The target is a bacterial gluconokinase.

Target sequence: MHRTAPLIVVMGVSAVGKSTIGLGIADRLGVPFRDADDLHPAANVAKMRAGTPLDDDDRWPWLDIVGLELQAAAAASGLVIACSALRRAYRDRLRAQAPTVEFVHLHADDAVLAARAAGRNGHFMPPSLLASQLATLEPLGADELGVLVDVDASIEAIVDHAVVGLTERGVDRA

Starting binder: SRPYTPEEERRKRIAEKDMREIRAAYEARKAEILAKHGGLTPEAKAEIAEAYDGMMELKMNVPF

Co-folded model of the target and the binder:
């Protein structure tokens, strides 16, 4: 029995399966699932359609919207949200709105990630994009609430590991 | 609106290249779909829509 509504951000680079794993975690916890990509302001969507990348000034209003979703969910049943959250500053922004949020950092060795991206065989994940994301990634710190979960496993095993890790942290601190 | 630092300018150039590569991958996939179906059939349209959604998802995750 959780004493507070679970607020979970599933983070990591694009090749880790954030939405699939996040949906599985949400089902296990009995809470809604959201994808943070669906929360971008219209101005950001227009910019990306025009081929212009978002900078951090574009991301701050978006992260504030994501944080408000988490805050509202804290007053309800909880939420699992998929959000890459690659930089610590982004995670700090979310935590400022929802202090009890925990991060599930989905990760794997670079070779495993490259193989996953390449296994799409001419799909939309250019190797340069994966490299850019890995160069940007600031891994979940030991001082940040959450768990690290290796994704070189079955979906069920990954979800099991995440849920067990989140439960053990709560028990260990009680 | 503020001037970018040299490091931010470098990251911007990388991000812009990533955006162009994502678009190019989509265009290549679209051409493959059209060839596979022999034109813009209802099946081709559905596959192209999925590819377009995939392109947009990748663009949302280009870091800068």
């Amino acid at each position: 029995m959780h004493r507070t509504a679970p607020l979970i951000v599933v983070m990591g680079v694009s090749a880790v399966g954030k939405s699939t794993i996040g949906l599985g975690i949400a089902d296990r916890l009995g809470v809604p699932f959201r994808d943070a990509d669906d929360l971008h302001p219209a101005a950001n969507v227009a910019k990306m359609r025009a081929g212009t990348p978002l900078d951090d000034d574009d991301r701050w209003p978006w992260l504030d919207i994501v944080g408000l979703e988490l805050q509202a969910a804290a007053a309800a049943s909880g939420l699992v949200i998929a959000c890459s959250a690659l930089r610590r500053a982004y995670r700090d922004r979310l935590r400022a709105q929802a202090p009890t949020v925990e991060f599930v950092h989905l990760h794997a060795d670079d070779a495993v990630l490259a193989a996953r991206a390449a296994g799409r065989n001419g799909h939309f994940m250019p190797p340069s994009l994966l490299a850019s994301q890995l160069a940007t990634l600031e891994p979940l710190g030991a001082d940040e609430l959450g768990v690290l979960v290796d994704v070189d496993a079955s979906i069920e095993a990954i979800v099991d590991h995440a849920v067990v890790g989140l439960t053990e942290r709560g028990v260990d601190r009680a | 609106s503020r001037p970018y630092t040299p490091e931010e300018e470098r990251r911007k150039r990388i991000a812009e290249k990533d955006m162009r590569e994502i678009r190019a991958a989509y265009e290549a996939r679209k051409a493959e779909i059209l060839a596979k179906h022999g034109g813009l059939t209802p099946e081709a349209k559905a596959e192209i829509a999925e590819a377009y959604d995939g392109m947009m998802e990748l663009k949302m995750n280009v870091p800068f």

Every verdict on binding here comes from a predicted interface, so structures and outcomes alike are computed rather than measured.

What does Asp18His do in the binder's first helix? The swap is predicted to be neutral. Aspartate hydrogen-bonds to the target's Ser128 and Ser132 and rests on Leu129. Histidine keeps the Ser132 bond and lays its ring against all three, apparently an even trade. The starting design remains the template, the best design so far, on which each round is built.

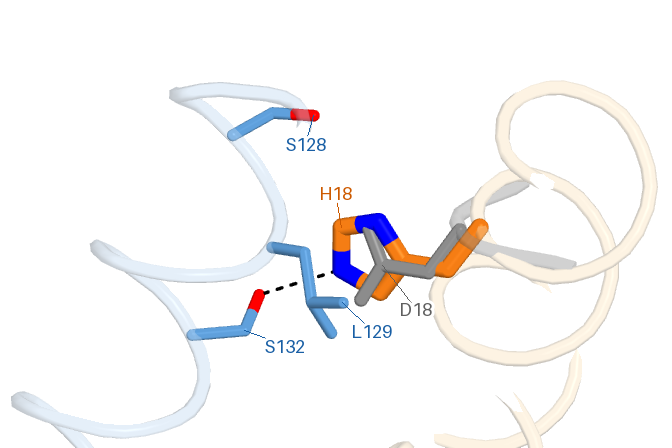
Asp18His beside Ser128, Leu129 and Ser132, with the old side chain gray, the new one orange and the target's residues blue. In every panel, a dashed line is a polar contact in that particular model; the description keeps to bonds found in a majority of the models.

How does Leu58Val fare in the second helix? It too is computed to be neutral, and the template stays. Leucine touches the target's Met125 and Leu129, whereas the shorter valine meets Phe124 and Met125. This hydrophobic patch seems to accept either, although the binder's Asp18 and Glu21 each lose a hydrogen bond.

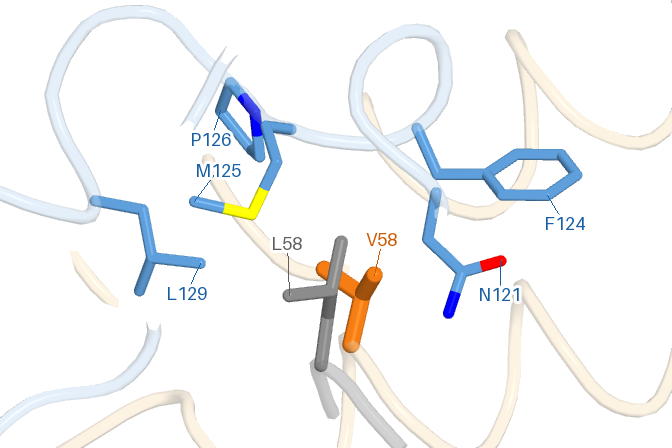
Leu58Val with the target's Phe124, Met125, Pro126 and Leu129.

What about Tyr26Leu together with Glu57Gln? The predicted effect is neutral, so neither is kept. Binder position 26 has no steady contact with either side chain. At 57, glutamate only grazes the target's Asp37, while glutamine settles against it, but removing a negative charge near this acid brings no evident net gain.

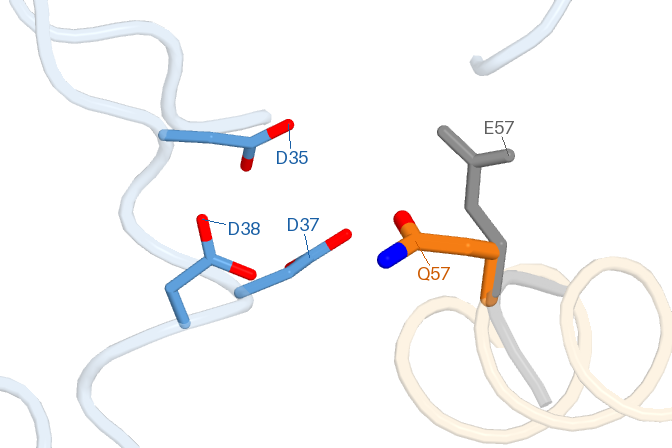
Glu57Gln near the target's Asp35, Asp37 and Asp38.

What happens when Ala15Arg and Ala25Gly enter the first helix? The pair is predicted to destabilize the complex greatly and is dropped. Arginine still touches the target's Pro53, as alanine does, but the binder's Phe64 loses Pro53 and Leu54. Glycine gives up most of alanine's contact with the target's Phe124. Crowding at 15 or a floppier helix at 25 could be responsible.

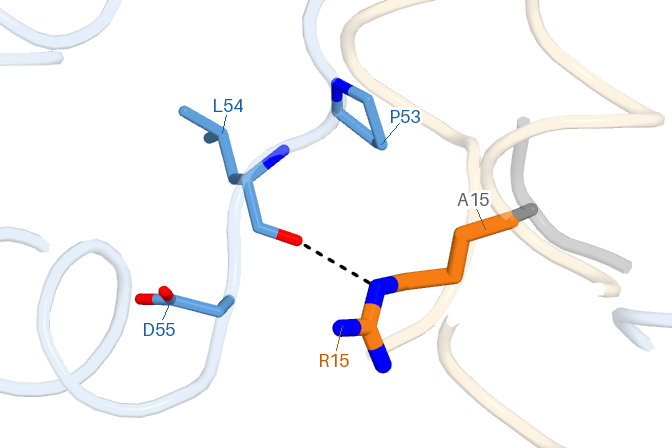
Ala15Arg facing the target's Pro53, Leu54 and Asp55.

How does Glu16Asp compare with the template? It is computed to be neutral and is not adopted. The shorter acid hardly reaches the target's Pro53, against which glutamate lies. Close packing at this position therefore seems dispensable, at least with the charge preserved.

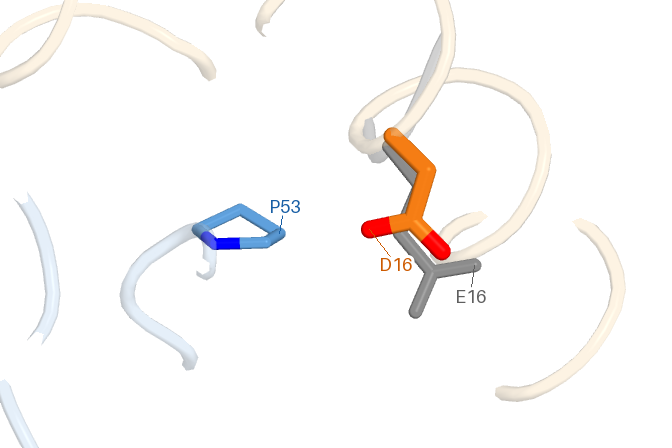
Glu16Asp next to the target's Pro53.

What does Ala15Val do? This swap is predicted to be strongly deleterious and is discarded. Valine keeps alanine's contact with the target's Pro53, but the binder's Glu16 loses Pro53, Met19 loses Thr52, and Tyr4 loses its hydrogen bond to Asp55. The likely reading is that a side chain larger than alanine disturbs the fit against this target loop.

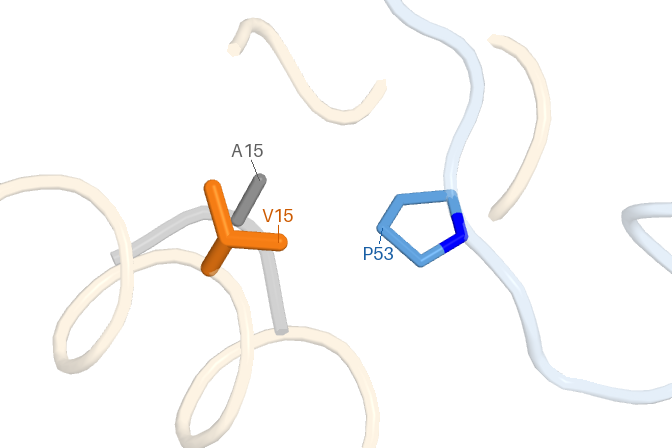
Ala15Val against the target's Pro53.

How do Ala25Phe and Phe64Ile fare together? They are computed to be neutral, leaving the template unchanged. The ring at 25 extends a single contact with the target's Phe124 to the whole stretch from His123 to Pro126. At the binder's C-terminus, isoleucine gives up Pro53 and Leu54, keeps Asp55 and gains a backbone hydrogen bond to Arg87. A gain and a loss may cancel, or both swaps may matter little.

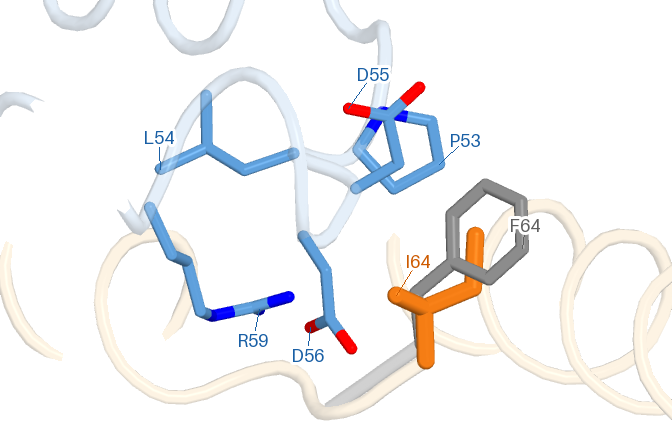
Phe64Ile with the target's Pro53, Leu54, Asp55, Asp56 and Arg59.

What comes of Ala15Ile with Met19Tyr? The combination is computed to be highly unfavorable and is set aside. In the template, Ala15 touches the target's Pro53 and the flexible Met19 fits among Met48, Gly51, Thr52 and Pro53. The variant cannot be placed reliably on the target. Extra bulk at 15 may be enough, given the valine result, so tyrosine's share is unknown.

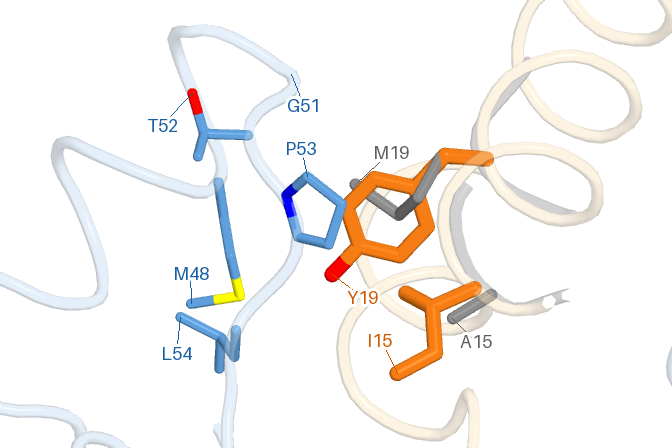
Met19Tyr and Ala15Ile by the target's Met48, Gly51, Thr52, Pro53 and Leu54.

What is the effect of Ile22Gly in the first helix? It is predicted to destabilize the complex severely, and isoleucine stays. That side chain covers the target's Pro126 and Leu129, and without it no dependable binding arrangement emerges. Glycine probably both leaves a hydrophobic gap and loosens the helix.

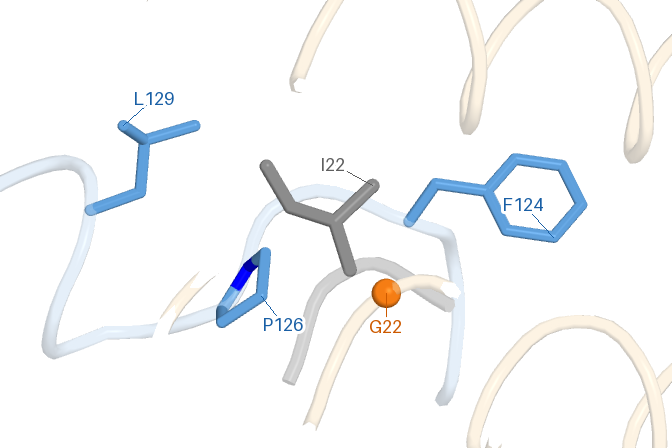
Ile22Gly, laid onto the earlier design's pose, with the target's Phe124, Pro126 and Leu129.

And Asp18Pro? Proline is predicted to be very deleterious and is rejected, with the binder's placement left uncertain. Its side chain cannot make aspartate's hydrogen bonds to the target's Ser128 and Ser132. It also lacks the backbone NH that a helix needs, so it may distort the surrounding contact surface.

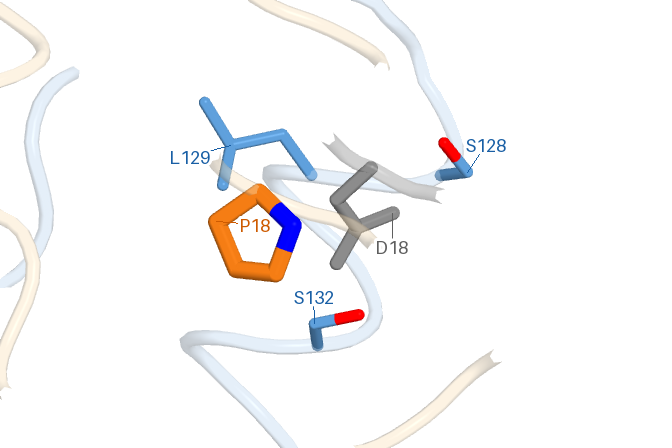
Asp18Pro, laid onto the earlier design's pose, with the target's Ser128, Leu129 and Ser132.

What does Tyr4His do in the binder's N-terminal loop? The swap is computed to be neutral, and the template stands. Tyrosine hydrogen-bonds to the target's Asp55, which the shorter histidine merely brushes. That bond appears to contribute little.

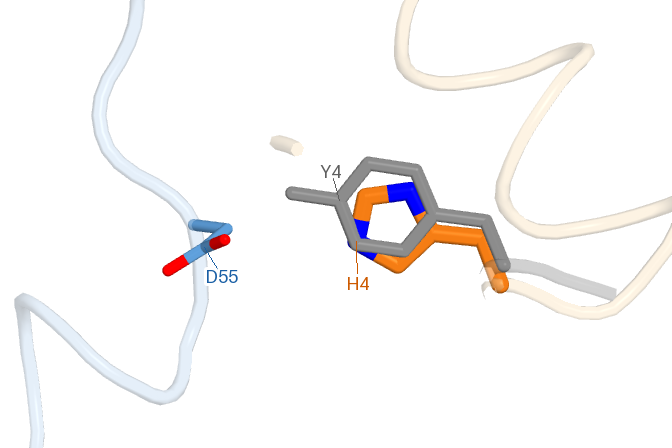
Tyr4His near the target's Asp55.

How does Tyr4Arg fare alongside Asp18Gln? Together they are predicted to be neutral, and neither is carried forward. Arginine turns the hydrogen bond with the target's Asp55 into a salt bridge. Glutamine keeps Leu129 and the Ser132 bond, and now bonds to the backbone of Ser128. Exchanging one polar link for another seems to achieve little here, perhaps because water competes for both.

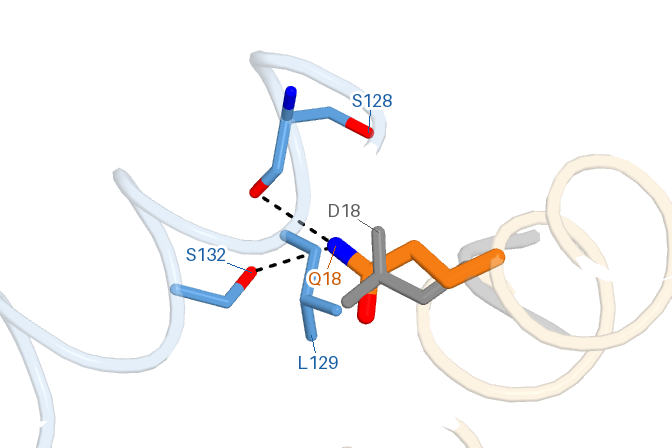
Asp18Gln with the target's Ser128, Leu129 and Ser132.

What follows from Glu50Asp and Lys59Phe in the second helix? The pair is predicted to stabilize the complex and becomes the new template. Neither acid at binder position 50 makes steady contact. At 59, lysine's hydrogen bond to the backbone of the target's Met48 gives way to a ring lying on that residue, and the binder's Arg23 gains a bond to the backbone of Arg49. Aromatic packing on methionine is a plausible source of the gain, though the two swaps are not tested separately.

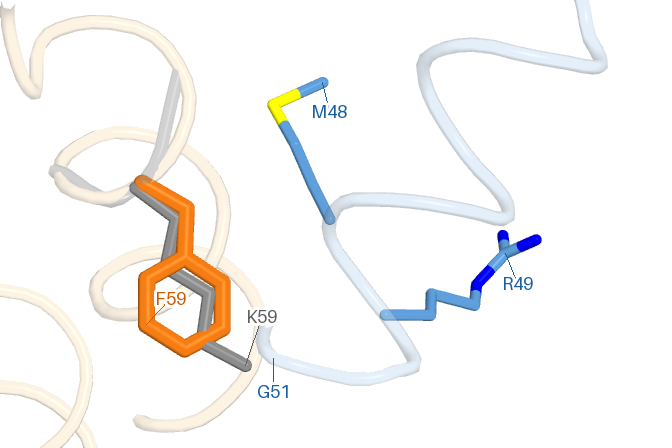
Lys59Phe with the target's Met48, Arg49 and Gly51.

What do Glu16Met and Glu21Arg do to this template? They are computed to be strongly unfavorable and are not kept. Binder Glu16 lies on the target's Pro53, while Glu21 touches Pro126 and hydrogen-bonds to Ser128. With both replaced, no trustworthy pose is found. The first helix loses two negative charges and gains a positive one, but this round cannot apportion the damage.

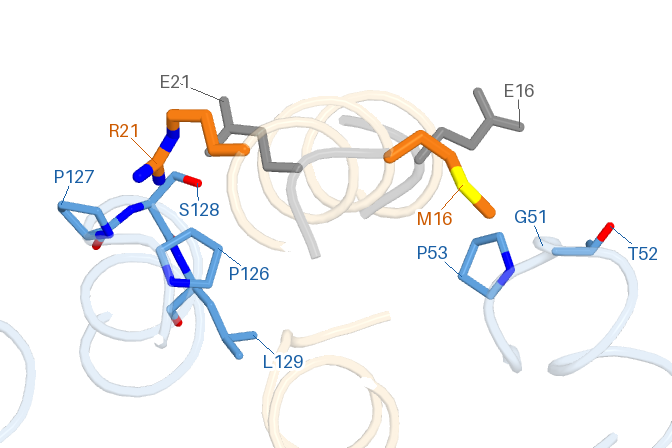
Glu16Met and Glu21Arg, laid onto the earlier design's pose, with the target's Pro53, Pro126 and Ser128.

How does Asp18His fare on the template carrying Asp50 and Phe59? Here it is predicted to be beneficial, and it joins the template. As before, histidine lies against the target's Ser128, Leu129 and Ser132, keeping the Ser132 bond and giving up the one to Ser128. Elsewhere, the binder's Asn61 gains a hydrogen bond to Ser14 and Phe64 reaches Asp56, while Glu21 and Ile22 lose Pro126. The local contacts do not explain the difference from the first round, which suggests that the swap's value depends on how the whole binder sits.

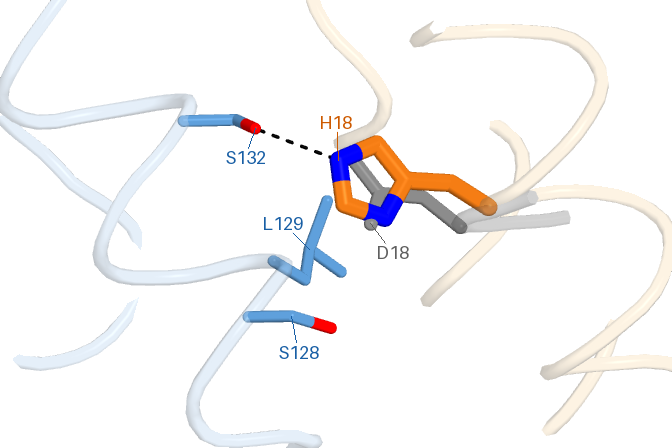
Asp18His among the target's Ser128, Leu129 and Ser132.

What about Met56Thr in the second helix? A large destabilization of the complex is predicted, so methionine is retained. It reaches the target's Met48 and Arg49, whereas the short, branched threonine makes no lasting contact. The binder's Asn61 also loses its Ser14 bond, and Glu57 comes close to the like-charged Asp37. A long nonpolar side chain seems to help seat this helix.

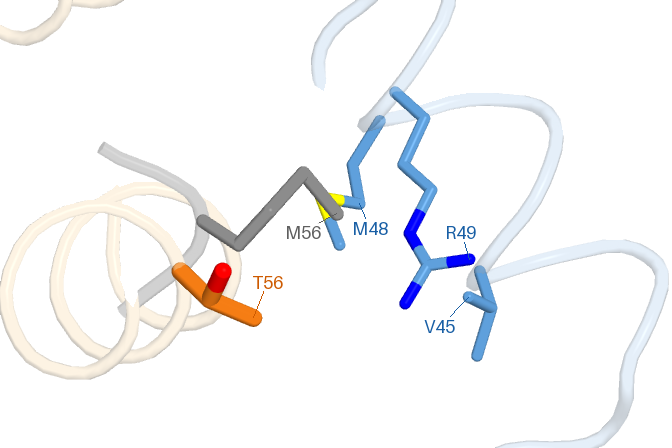
Met56Thr facing the target's Val45, Met48 and Arg49.

How does Phe59Glu turn out? It is computed to be unfavorable and is dropped. Phenylalanine rests on the target's Met48, but glutamate scarcely touches it, and the binder's Met56 loses Met48 too. With Asp50 present in both designs, this supports the idea that a ring at 59 is useful, although the new negative charge may carry its own cost.

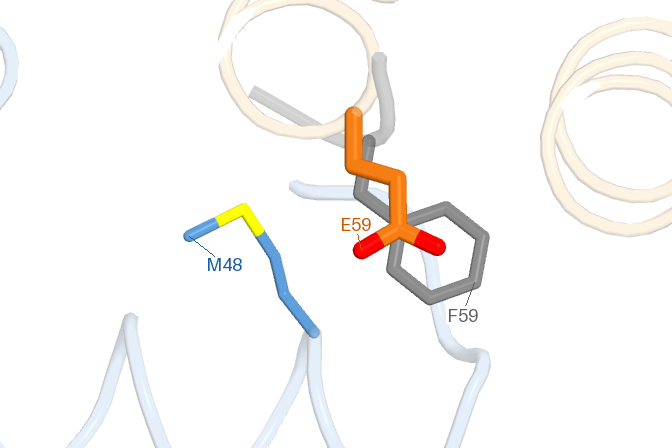
Phe59Glu beside the target's Met48.

What does Glu16Gln do? The swap is predicted to be strongly deleterious, and the template is unchanged. Glutamine has nearly the shape of the glutamate that lies on the target's Pro53, yet the binder no longer finds a reliable position. Since aspartate is tolerated on the earlier template, charge looks more important than shape, though no salt bridge is seen to explain this.

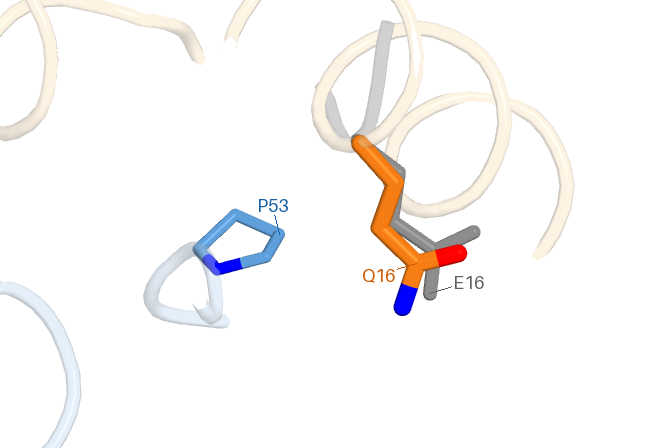
Glu16Gln, laid onto the earlier design's pose, with the target's Pro53.

And Glu16Met on its own? It is predicted to destabilize the complex sharply and is not adopted. The binder shifts, and methionine ends up grazing the target's Ala111 instead of Pro53. The binder's Arg2 loses its salt bridge to Asp57, Tyr4 leaves Asp55, and Met19 leaves Met48. This again points to a need for an acid at 16, and could account for the earlier result with Glu21Arg.

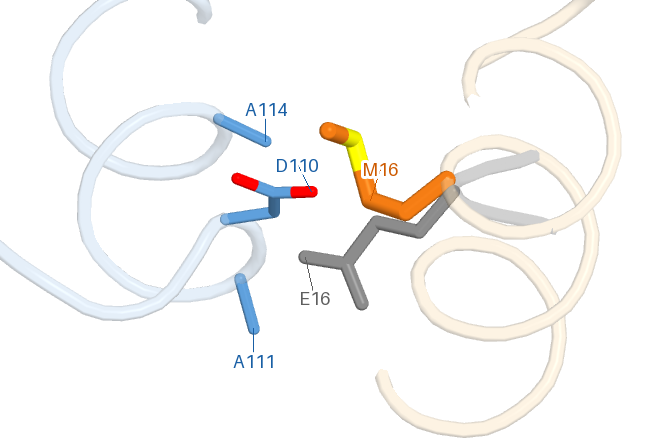
Glu16Met, with the old binder laid onto the new pose, near the target's Asp110, Ala111 and Ala114.

The best design overall carries Asp18His, Glu50Asp and Lys59Phe. It is computed to be far more favorable than the start, with a confidently modelled interface.

Final binder: SRPYTPEEERRKRIAEKHMREIRAAYEARKAEILAKHGGLTPEAKAEIADAYDGMMELFMNVPF

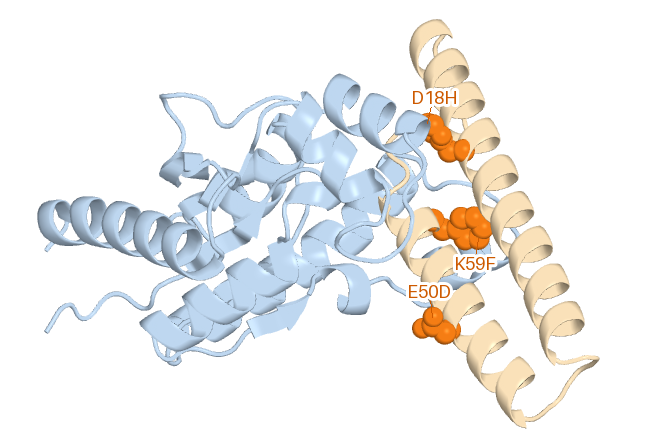
The whole final complex, with the target pale blue, the binder pale orange and the side chains that differ from the start as orange spheres.

What, then, does this target want from a binder? The predictions favor nonpolar cover around the target's Met48, supplied by the binder's Met19, Met56, Phe59 and Met60, with a long side chain at 56 and an aromatic ring at 59. Facing the target's Pro53, they favor a small alanine at 15 and an acid at 16. Along the target's Met125 to Ser132, they favor hydrophobic residues at 22 and 58 and a hydrogen-bonding side chain at 18, with histidine preferred once Asp50 and Phe59 are present. The binder's Asn61, Val62 and Pro63 add contacts with the target's Ser14, Arg59 and Leu129 to Thr136, but go untested, while position 4 tolerates histidine or arginine.

The predictions argue against more bulk at binder position 15, an uncharged residue at 16, proline at 18, glycine at 22, threonine at 56 and glutamate at 59.